# Minibinder swaps against a maleylpyruvate isomerase metal-binding domain protein

Target sequence: MDQITQYRRAVESFRLLLAEVGDAELTLSCPCSEWDVRALLAHTTGAQRGLASALTGPSEPVSEDPREDFEAAVETMVATFTPERIAAAIKTPFGERTGGFLLGMATGDIFVHAWDLARALGRSSDLDPELAEELLERMRQTLPDAARGEGRAFGPVQPVAPDAPAADRLAAFTGRAVN

Starting minibinder: MKFDDLSDDDKEKVLYALEHMRKHAESMYNFYKDSDGKVAKKTKNRLEAFLEYREKYLNGEATDADFEDFQQNFF

The predicted pose of the binder on its target:
């Protein structure tokens, strides 16, 4: 799957769950993170805009309600990450990175937070199994054991059944307690 | 390449992105700062992690490990 298609599918997974978030759901706790649902939405939307801003994309929210800003943030991301920019090397606060690297960060962020949202809402966390497998394989290849361990940013992989849904296995790989 | 070695144009672009991230993290911190609980603590720690990373980056001291730690705490 190409990078922009992966991003759009991660967005779709989040969008379907976001559609179930009314005012009452905003205060629900996310059981696998330190966020409530409102904070998760604000974080996810702001992170997308932050990654677009690295390519000087417009970053100002259209609403203080993150539910109302989500689609505008996605539109900004898609408009900013053209095929040319995906291929290009860019000077960023994260060092010199390709647009594809940044788009991959955005995809991983929104997909894993879709998993968090599913758990907060008591919905199935078996999100997009094909995308989840591709993202898990990418993380296994780009995050060798040396990137984990003492003094490293990523915590230990959490226990998960080998036949668990791919999205649950991905969440466990990021350090989330699935069981 | 360290921040000081960037062209003036690239410095401006990088500072633009850093300022957006600061505004976002600070806005979330301000929204929750008077509440008791995990979200208030998380938003505070996230802002502090960003400010620490930004200082290291602008001073030419940030490593790939610093970025990875920041990424986990911020995204």
């Amino acid at each position: 799957m190409d990078q922009i298609t992966q991003y759009r599918r991660a967005v779709e997974s989040f969008r379907l769950l976001l559609a179930e978030v009314g005012d009452a759901e905003l205060t629900l706790s996310c059981p696998c993170s330190e966020w409530d649902v409102r904070a998760l939405l604000a974080h996810t939307t702001g992170a997308q805009r932050g990654l677009a801003s690295a390519l000087t994309g417009p970053s100002e929210p259209v609403s203080e309600d993150p539910r109302e800003d989500f689609e505008a943030a996605v539109e900004t991301m898609v408009a900013t990450f053209t095929p040319e920019r995906i291929a290009a090397a860019i000077k960023t606060p994260f060092g010199e990175r390709t647009g594809g690297f940044l788009l991959g960060m955005a995809t991983g962020d929104i997909f894993v937070h879709a998993w968090d949202l599913a758990r907060a809402l008591g919905r199935s966390s078996d999100l997009d199994p094909e995308l989840a497998e591709e993202l898990l394989e990418r993380m296994r290849q780009t995050l060798p054991d040396a990137a984990r361990g003492e003094g490293r940013a990523f915590g230990p992989v959490q226990p998960v059944a080998p036949d668990a849904p791919a999205a649950d296995r991905l969440a466990a790989f990021t350090g989330r307690a699935v069981n | 390449m360290k921040f000081d070695d960037l062209s003036d144009d690239d410095k401006e672009k990088v500072l633009y992105a850093l300022e957006h991230m600061r505004k976002h993290a600070e806005s979330m911190y301000n929204f929750y700062k008077d509440s008791d609980g995990k979200v208030a603590k998380k938003t505070k720690n996230r802002l502090e992690a960003f400010l620490e990373y930004r200082e290291k980056y602008l001073n030419g001291e940030a490593t790939d490990a610093d970025f990875e730690d920041f990424q986990q705490n911020f995204f």

The target is a mycothiol-dependent maleylpyruvate isomerase metal-binding domain-containing protein from Streptomycetaceae, possibly a single domain of it. The 75-residue binder has three helices. Helix 1 follows the target helix containing A39, G46 and S53, and also meets the target's K91–F94 segment. Helix 2 covers target W35, while helix 3 reaches target F94 and the loop around A153.

All structures and outcomes here are computed predictions, not measurements.

## K23->L/K42->F/E68->Q

This variant ranks lower than the starting design. Leucine at binder position 23 cannot keep lysine's salt bridge to target E60. Binder F42 meets target H43 instead of E34 and W35, while Q68 reaches target L143 and A147. Removing lysines beside acidic residues may cost more than the new packing returns, though the swaps cannot be judged separately.

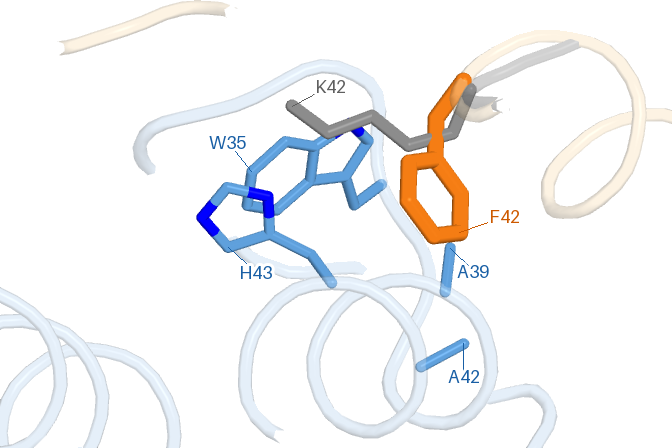
K42->F near target W35 and H43, with the old binder overlaid on the new pose, the old side chain gray, the new one orange and target residues blue. These views use one predicted model apiece and draw its polar contacts as dashes; some don't hold up in repeat predictions, and the text doesn't count them.

## V39->I

The swap is computed to be strongly unfavorable. In binder helix 2, valine rests against target W35 and D36; isoleucine keeps W35 but trades D36 for A39. Farther away, binder Y16 loses its hydrogen bond to the target G57 backbone. The extra methyl group may shift how this particular design sits, but the local contacts hardly explain so large a drop.

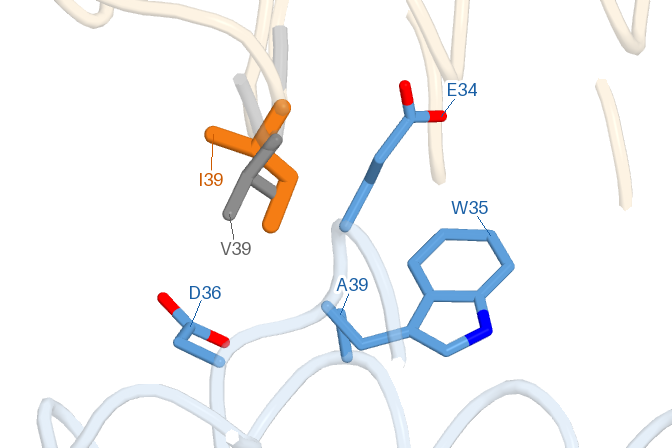
V39->I beside target W35, D36 and A39.

## V14->L/M28->L/F75->A

Together these swaps are expected to reduce affinity sharply. Binder L14 keeps valine's contacts with target T92 and P93, and the terminal F75 has only glancing contacts to lose. The clearest change is at binder M28, whose flexible side chain spans target W35, A39, A42 and H43. Branched leucine merely grazes A42, a plausible source of the penalty.

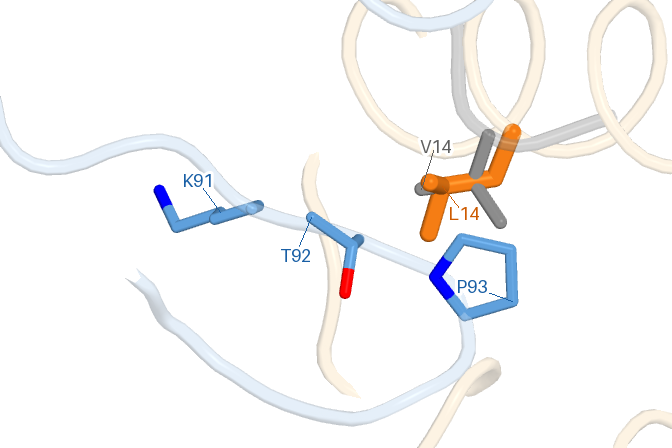
V14->L beside target K91, T92 and P93.

## K42->M

Methionine ranks lower at this helix 2 position. It lies against target E34 and W35 just as lysine does, which suggests that a positive charge near E34 contributes beyond packing. Binder H20 and Q72 also lose hydrogen bonds to the target backbone.

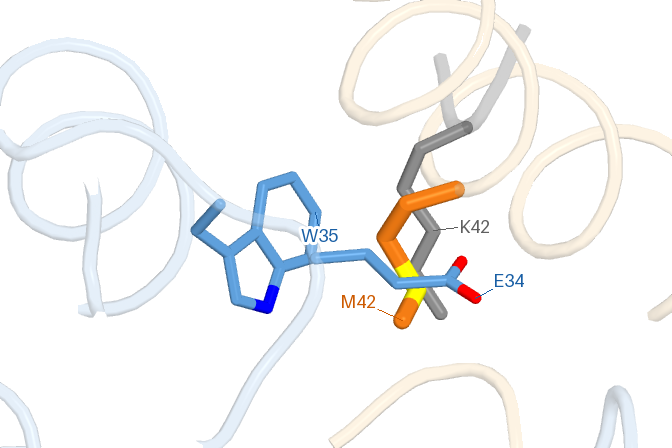
K42->M next to target E34 and W35.

## H24->Y

This variant ranks far lower. Binder H24, in helix 1, sits over target G46, and tyrosine extends that contact to R49 and G50. Meanwhile, binder K13 and Y16 lose contact with target T56. Glycine lets helices approach closely, so the longer ring may disturb their fit.

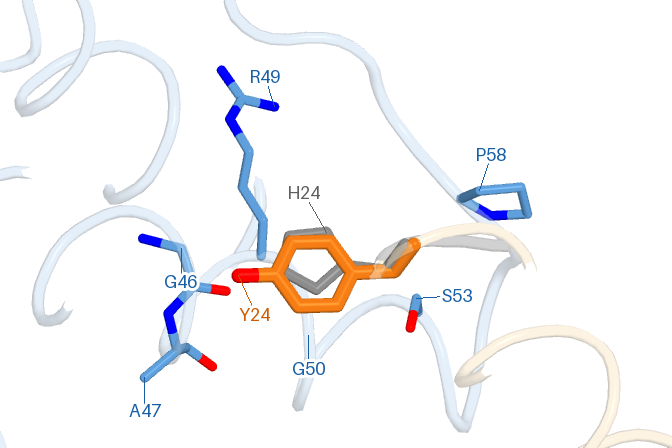
H24->Y near target G46, R49 and G50, with the old binder overlaid on the new pose.

## L6->I/L18->Y/F31->V

The combination is computed to be unfavorable. Binder I6 still meets target K91, and Y18 adds a hydrogen bond to the target P93 backbone. However, binder V31 no longer reaches target R38. An aromatic face suits arginine's flat, charged end, so losing phenylalanine may outweigh the added bond.

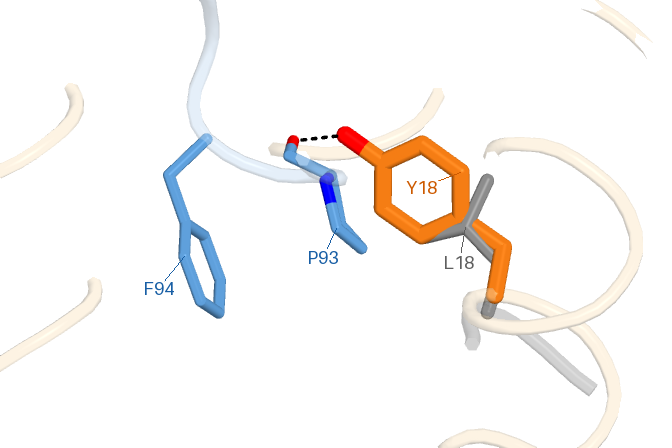
L18->Y beside target P93 and F94.

## A17->G/F31->W/V39->Y

These swaps are expected to reduce affinity greatly. Binder W31 retains target R38, and Y39 adds contact with target E34 and a hydrogen bond to S29. Binder G17 gives up alanine's contact with target P93. Glycine may loosen helix 1, or the larger rings may alter the fit; the causes are not separable.

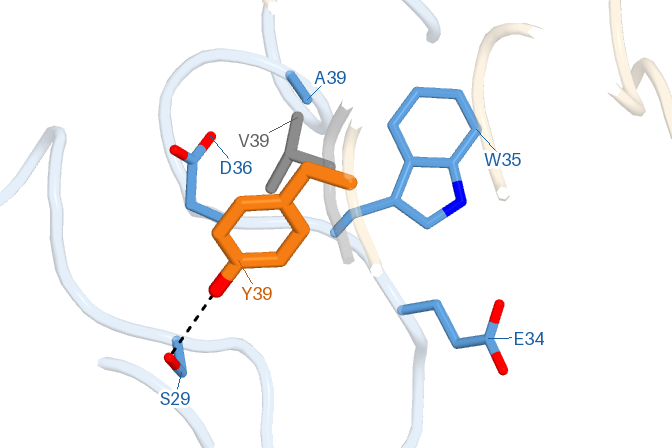
V39->Y among target S29, E34, W35 and D36.

## F31->K/R46->I/F67->W

The variant ranks lower. Binder K31 loses the contact with target R38, possibly through charge repulsion. Binder I46 stays against target W35 but cannot form arginine's hydrogen bond to target H43. In helix 3, W67 keeps target F94 and adds M105, without rescuing the combination.

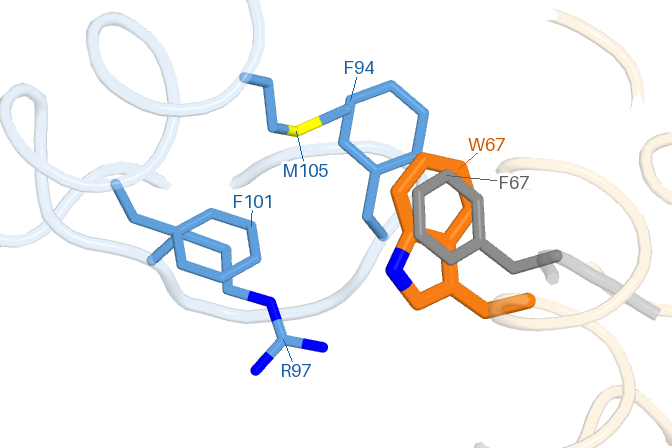
F67->W near target F94, R97, F101 and M105.

## Y16->F/F67->W/Q72->N

This set is computed to be unfavorable. Without a hydroxyl, binder F16 loses the hydrogen bond to target G57 and lies against G57 and P58. Binder W67 keeps target F94. The shorter N72 meets target R152 and bonds backbone to backbone with A153, but lacks glutamine's bond to F154. The lost polar contacts may contribute.

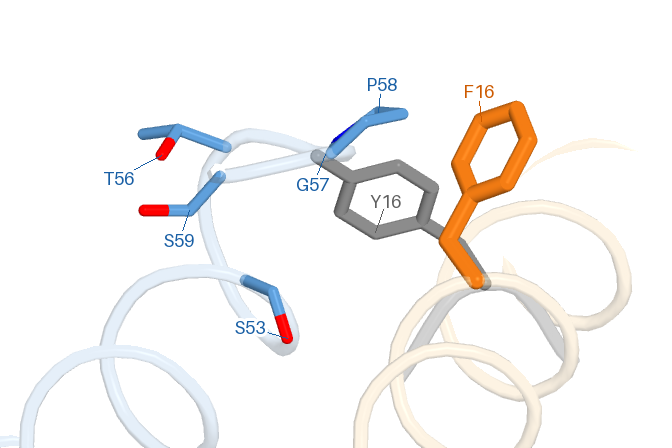
Y16->F near target S53, T56, G57 and P58.

## F67->W

On its own, this swap also ranks lower. Tryptophan extends from target F94 to M105, while binder K13 and Y16 leave target T56. The bulkier ring may change how the helices settle; a wider local contact does not guarantee a better design.

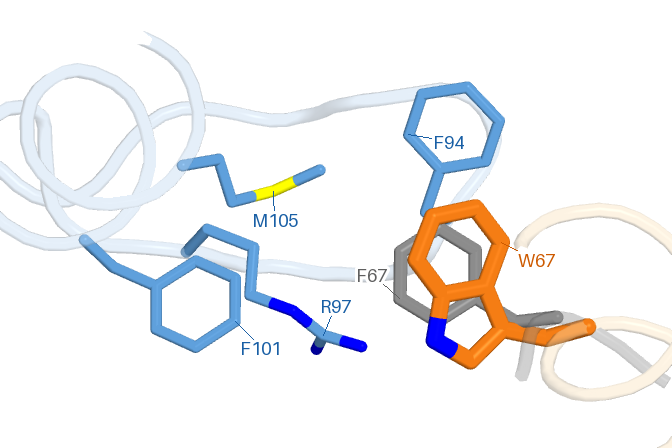
F67->W with target F94, F101 and M105.

## H20->Q/H24->N/D69->E

Predicted affinity falls steeply. Binder H20 hydrogen-bonds to the backbone of target G46 and G50 and rests against R49, S53 and S59, whereas glutamine only brushes this surface. Binder N24 gains a bond to the target A42 backbone, and E69 loses aspartate's faint contact with target R152. A poorer fit along the middle of helix 1 is one possible explanation.

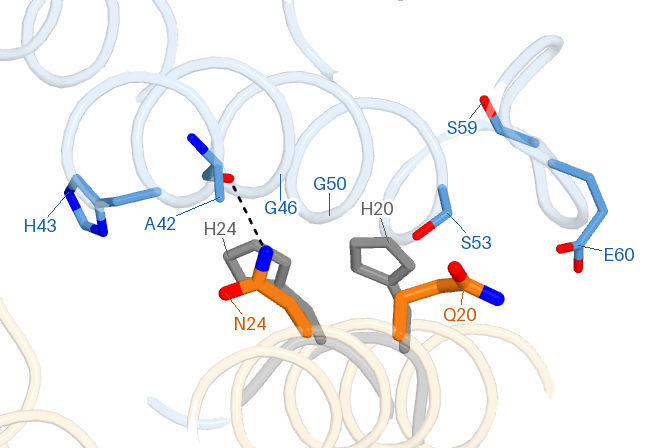
H20->Q/H24->N near target A42, G46, G50 and S53.

## Y16->D

Aspartate is expected to enhance affinity, and this variant replaces the start as the best design so far. Binder D16 meets target P58, giving up tyrosine's packing with S53 and T56 and its bond to G57. Binder H20 also reaches target P58, and H24 bonds to the target A42 backbone.

A smaller, polar residue may let helix 1 settle differently beside this loop, although no salt bridge explains the gain. The target T56 contacts vanish here too, so their loss alone is a poor explanation for earlier setbacks.

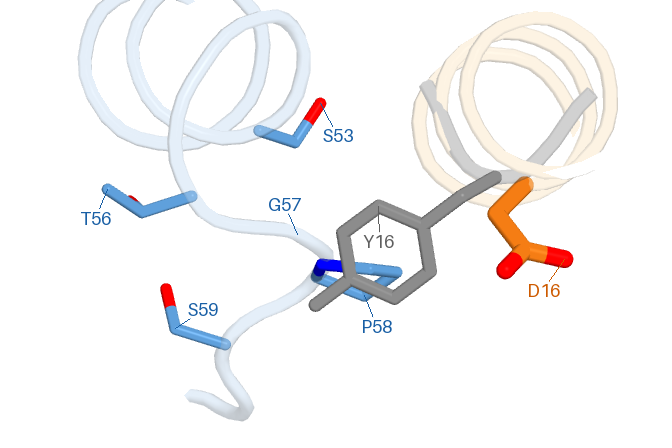
Y16->D beside target T56, G57 and P58.

## A17->L/L18->Y/Y32->F

Built on the D16 design, this variant ranks far lower. Its placement on the target is too uncertain to read contacts from. Beforehand, binder A17 touches target S53, L18 touches target P93, and Y32 hydrogen-bonds to target D36 and the A39 backbone. Removing that hydroxyl or crowding positions 17 and 18 could be responsible.

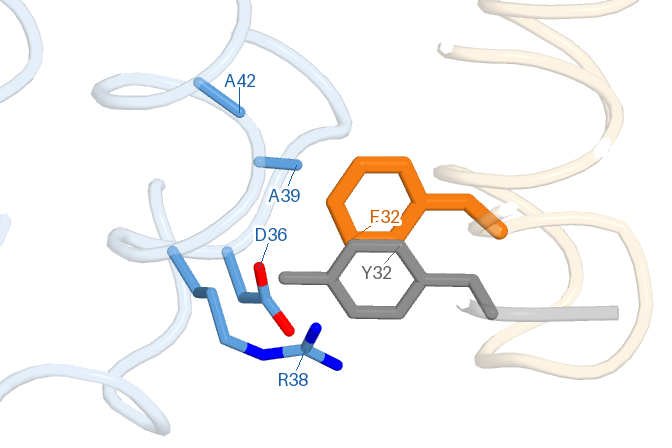
Y32->F with target D36, R38, A39 and A42.

## H20->T/V39->I/Q72->W

This variant ranks higher, and all three swaps join D16 in the best design so far. Binder Q72 meets target A153 and F154, whereas tryptophan spreads across T142, L143, P144, A147 and F154, a largely nonpolar patch suited to a broad ring. Binder T20 keeps target S53 and exchanges P58 for S59; I39 keeps target W35 but leaves D36.

Tryptophan is a plausible contributor, but its effect is not isolated. V39->I is strongly unfavorable alone in the starting design, so its cost either depends on context or is outweighed here.

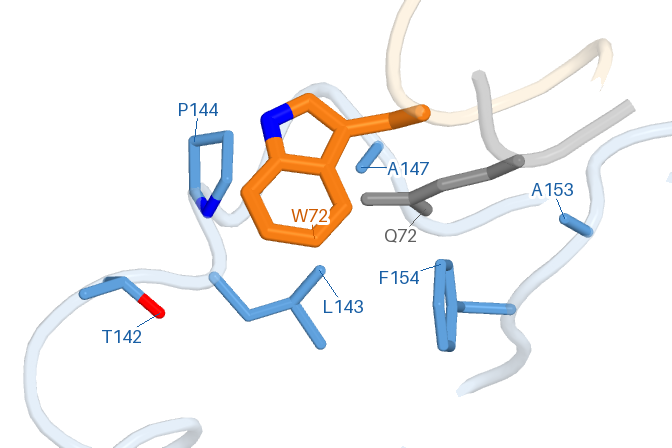
Q72->W among target T142, L143, P144, A147 and F154.

## L18->F/W72->F/N73->R

Relative to the best design so far, these swaps are expected to reduce affinity. Binder F18 retains target P93. Binder F72 covers much of tryptophan's patch and gains a backbone bond to target A153, but misses T142. Binder R73 loses asparagine's own bond to target A153 and only skims R152. Reduced coverage and repulsion between the arginines may both matter.

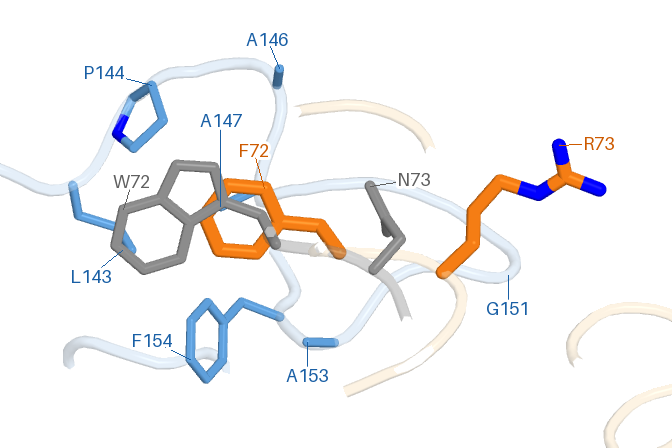
W72->F/N73->R near target L143, P144, A153 and F154.

## Y57->L

The ranking is essentially unchanged, and the swap is not kept. Binder Y57, in helix 2, rests on target P93, while leucine makes no lasting target contact. Binder M21 now reaches target P93, so the tyrosine contact may be dispensable or compensated.

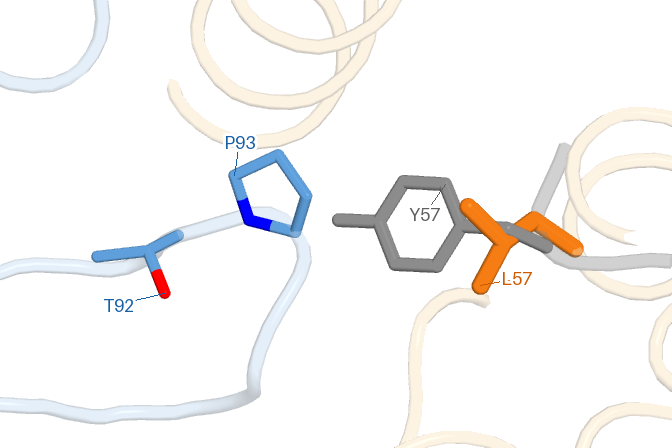
Y57->L near target T92 and P93.

## Final design: Y16->D/H20->T/V39->I/Q72->W

The overall best design ranks far higher than the start and has a confidently predicted interface.

Final sequence: MKFDDLSDDDKEKVLDALETMRKHAESMYNFYKDSDGKIAKKTKNRLEAFLEYREKYLNGEATDADFEDFQWNFF

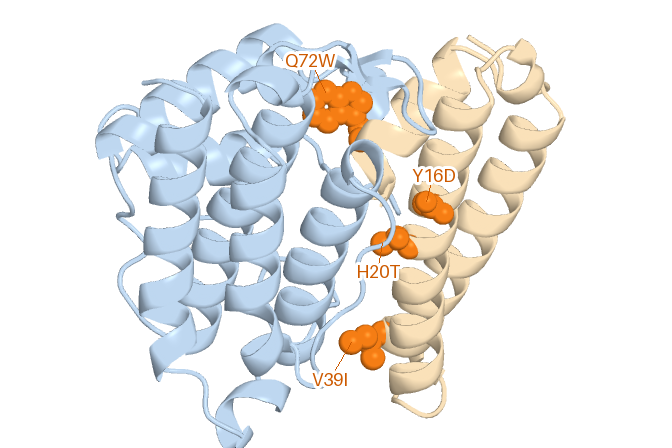
The final complex, with the target pale blue, the binder pale orange and the Y16->D/H20->T/V39->I/Q72->W side chains as orange spheres.

## What the predictions favor

Along binder helix 1, the predictions favor compact residues near target S53–S59: aspartate at 16, alongside A17 and T20. Further along, they favor retaining positively charged K23 opposite target E60, flexible M28 against target W35, aromatic F31 beside target R38, and the Y32 hydroxyl near target D36. Apart from D16, these preferences rest on combined swaps.

In helix 2, binder I39, K42 and R46 cover target W35, with lysine preferred to methionine beside target E34. Nonpolar binder residues V14, L18, F67 and F70 cover the target's P93–F94 loop, while Y57 appears replaceable. In helix 3, the favored arrangement places broad, aromatic W72 on the target patch around L143 and F154, with neutral N73 bonding to the target backbone.

The predictions discourage enlarging binder H24 to tyrosine or F67 to tryptophan, even though both add local contacts. They also disfavor combinations that strip positive charge from beside the target's glutamates or introduce it beside the target's arginines.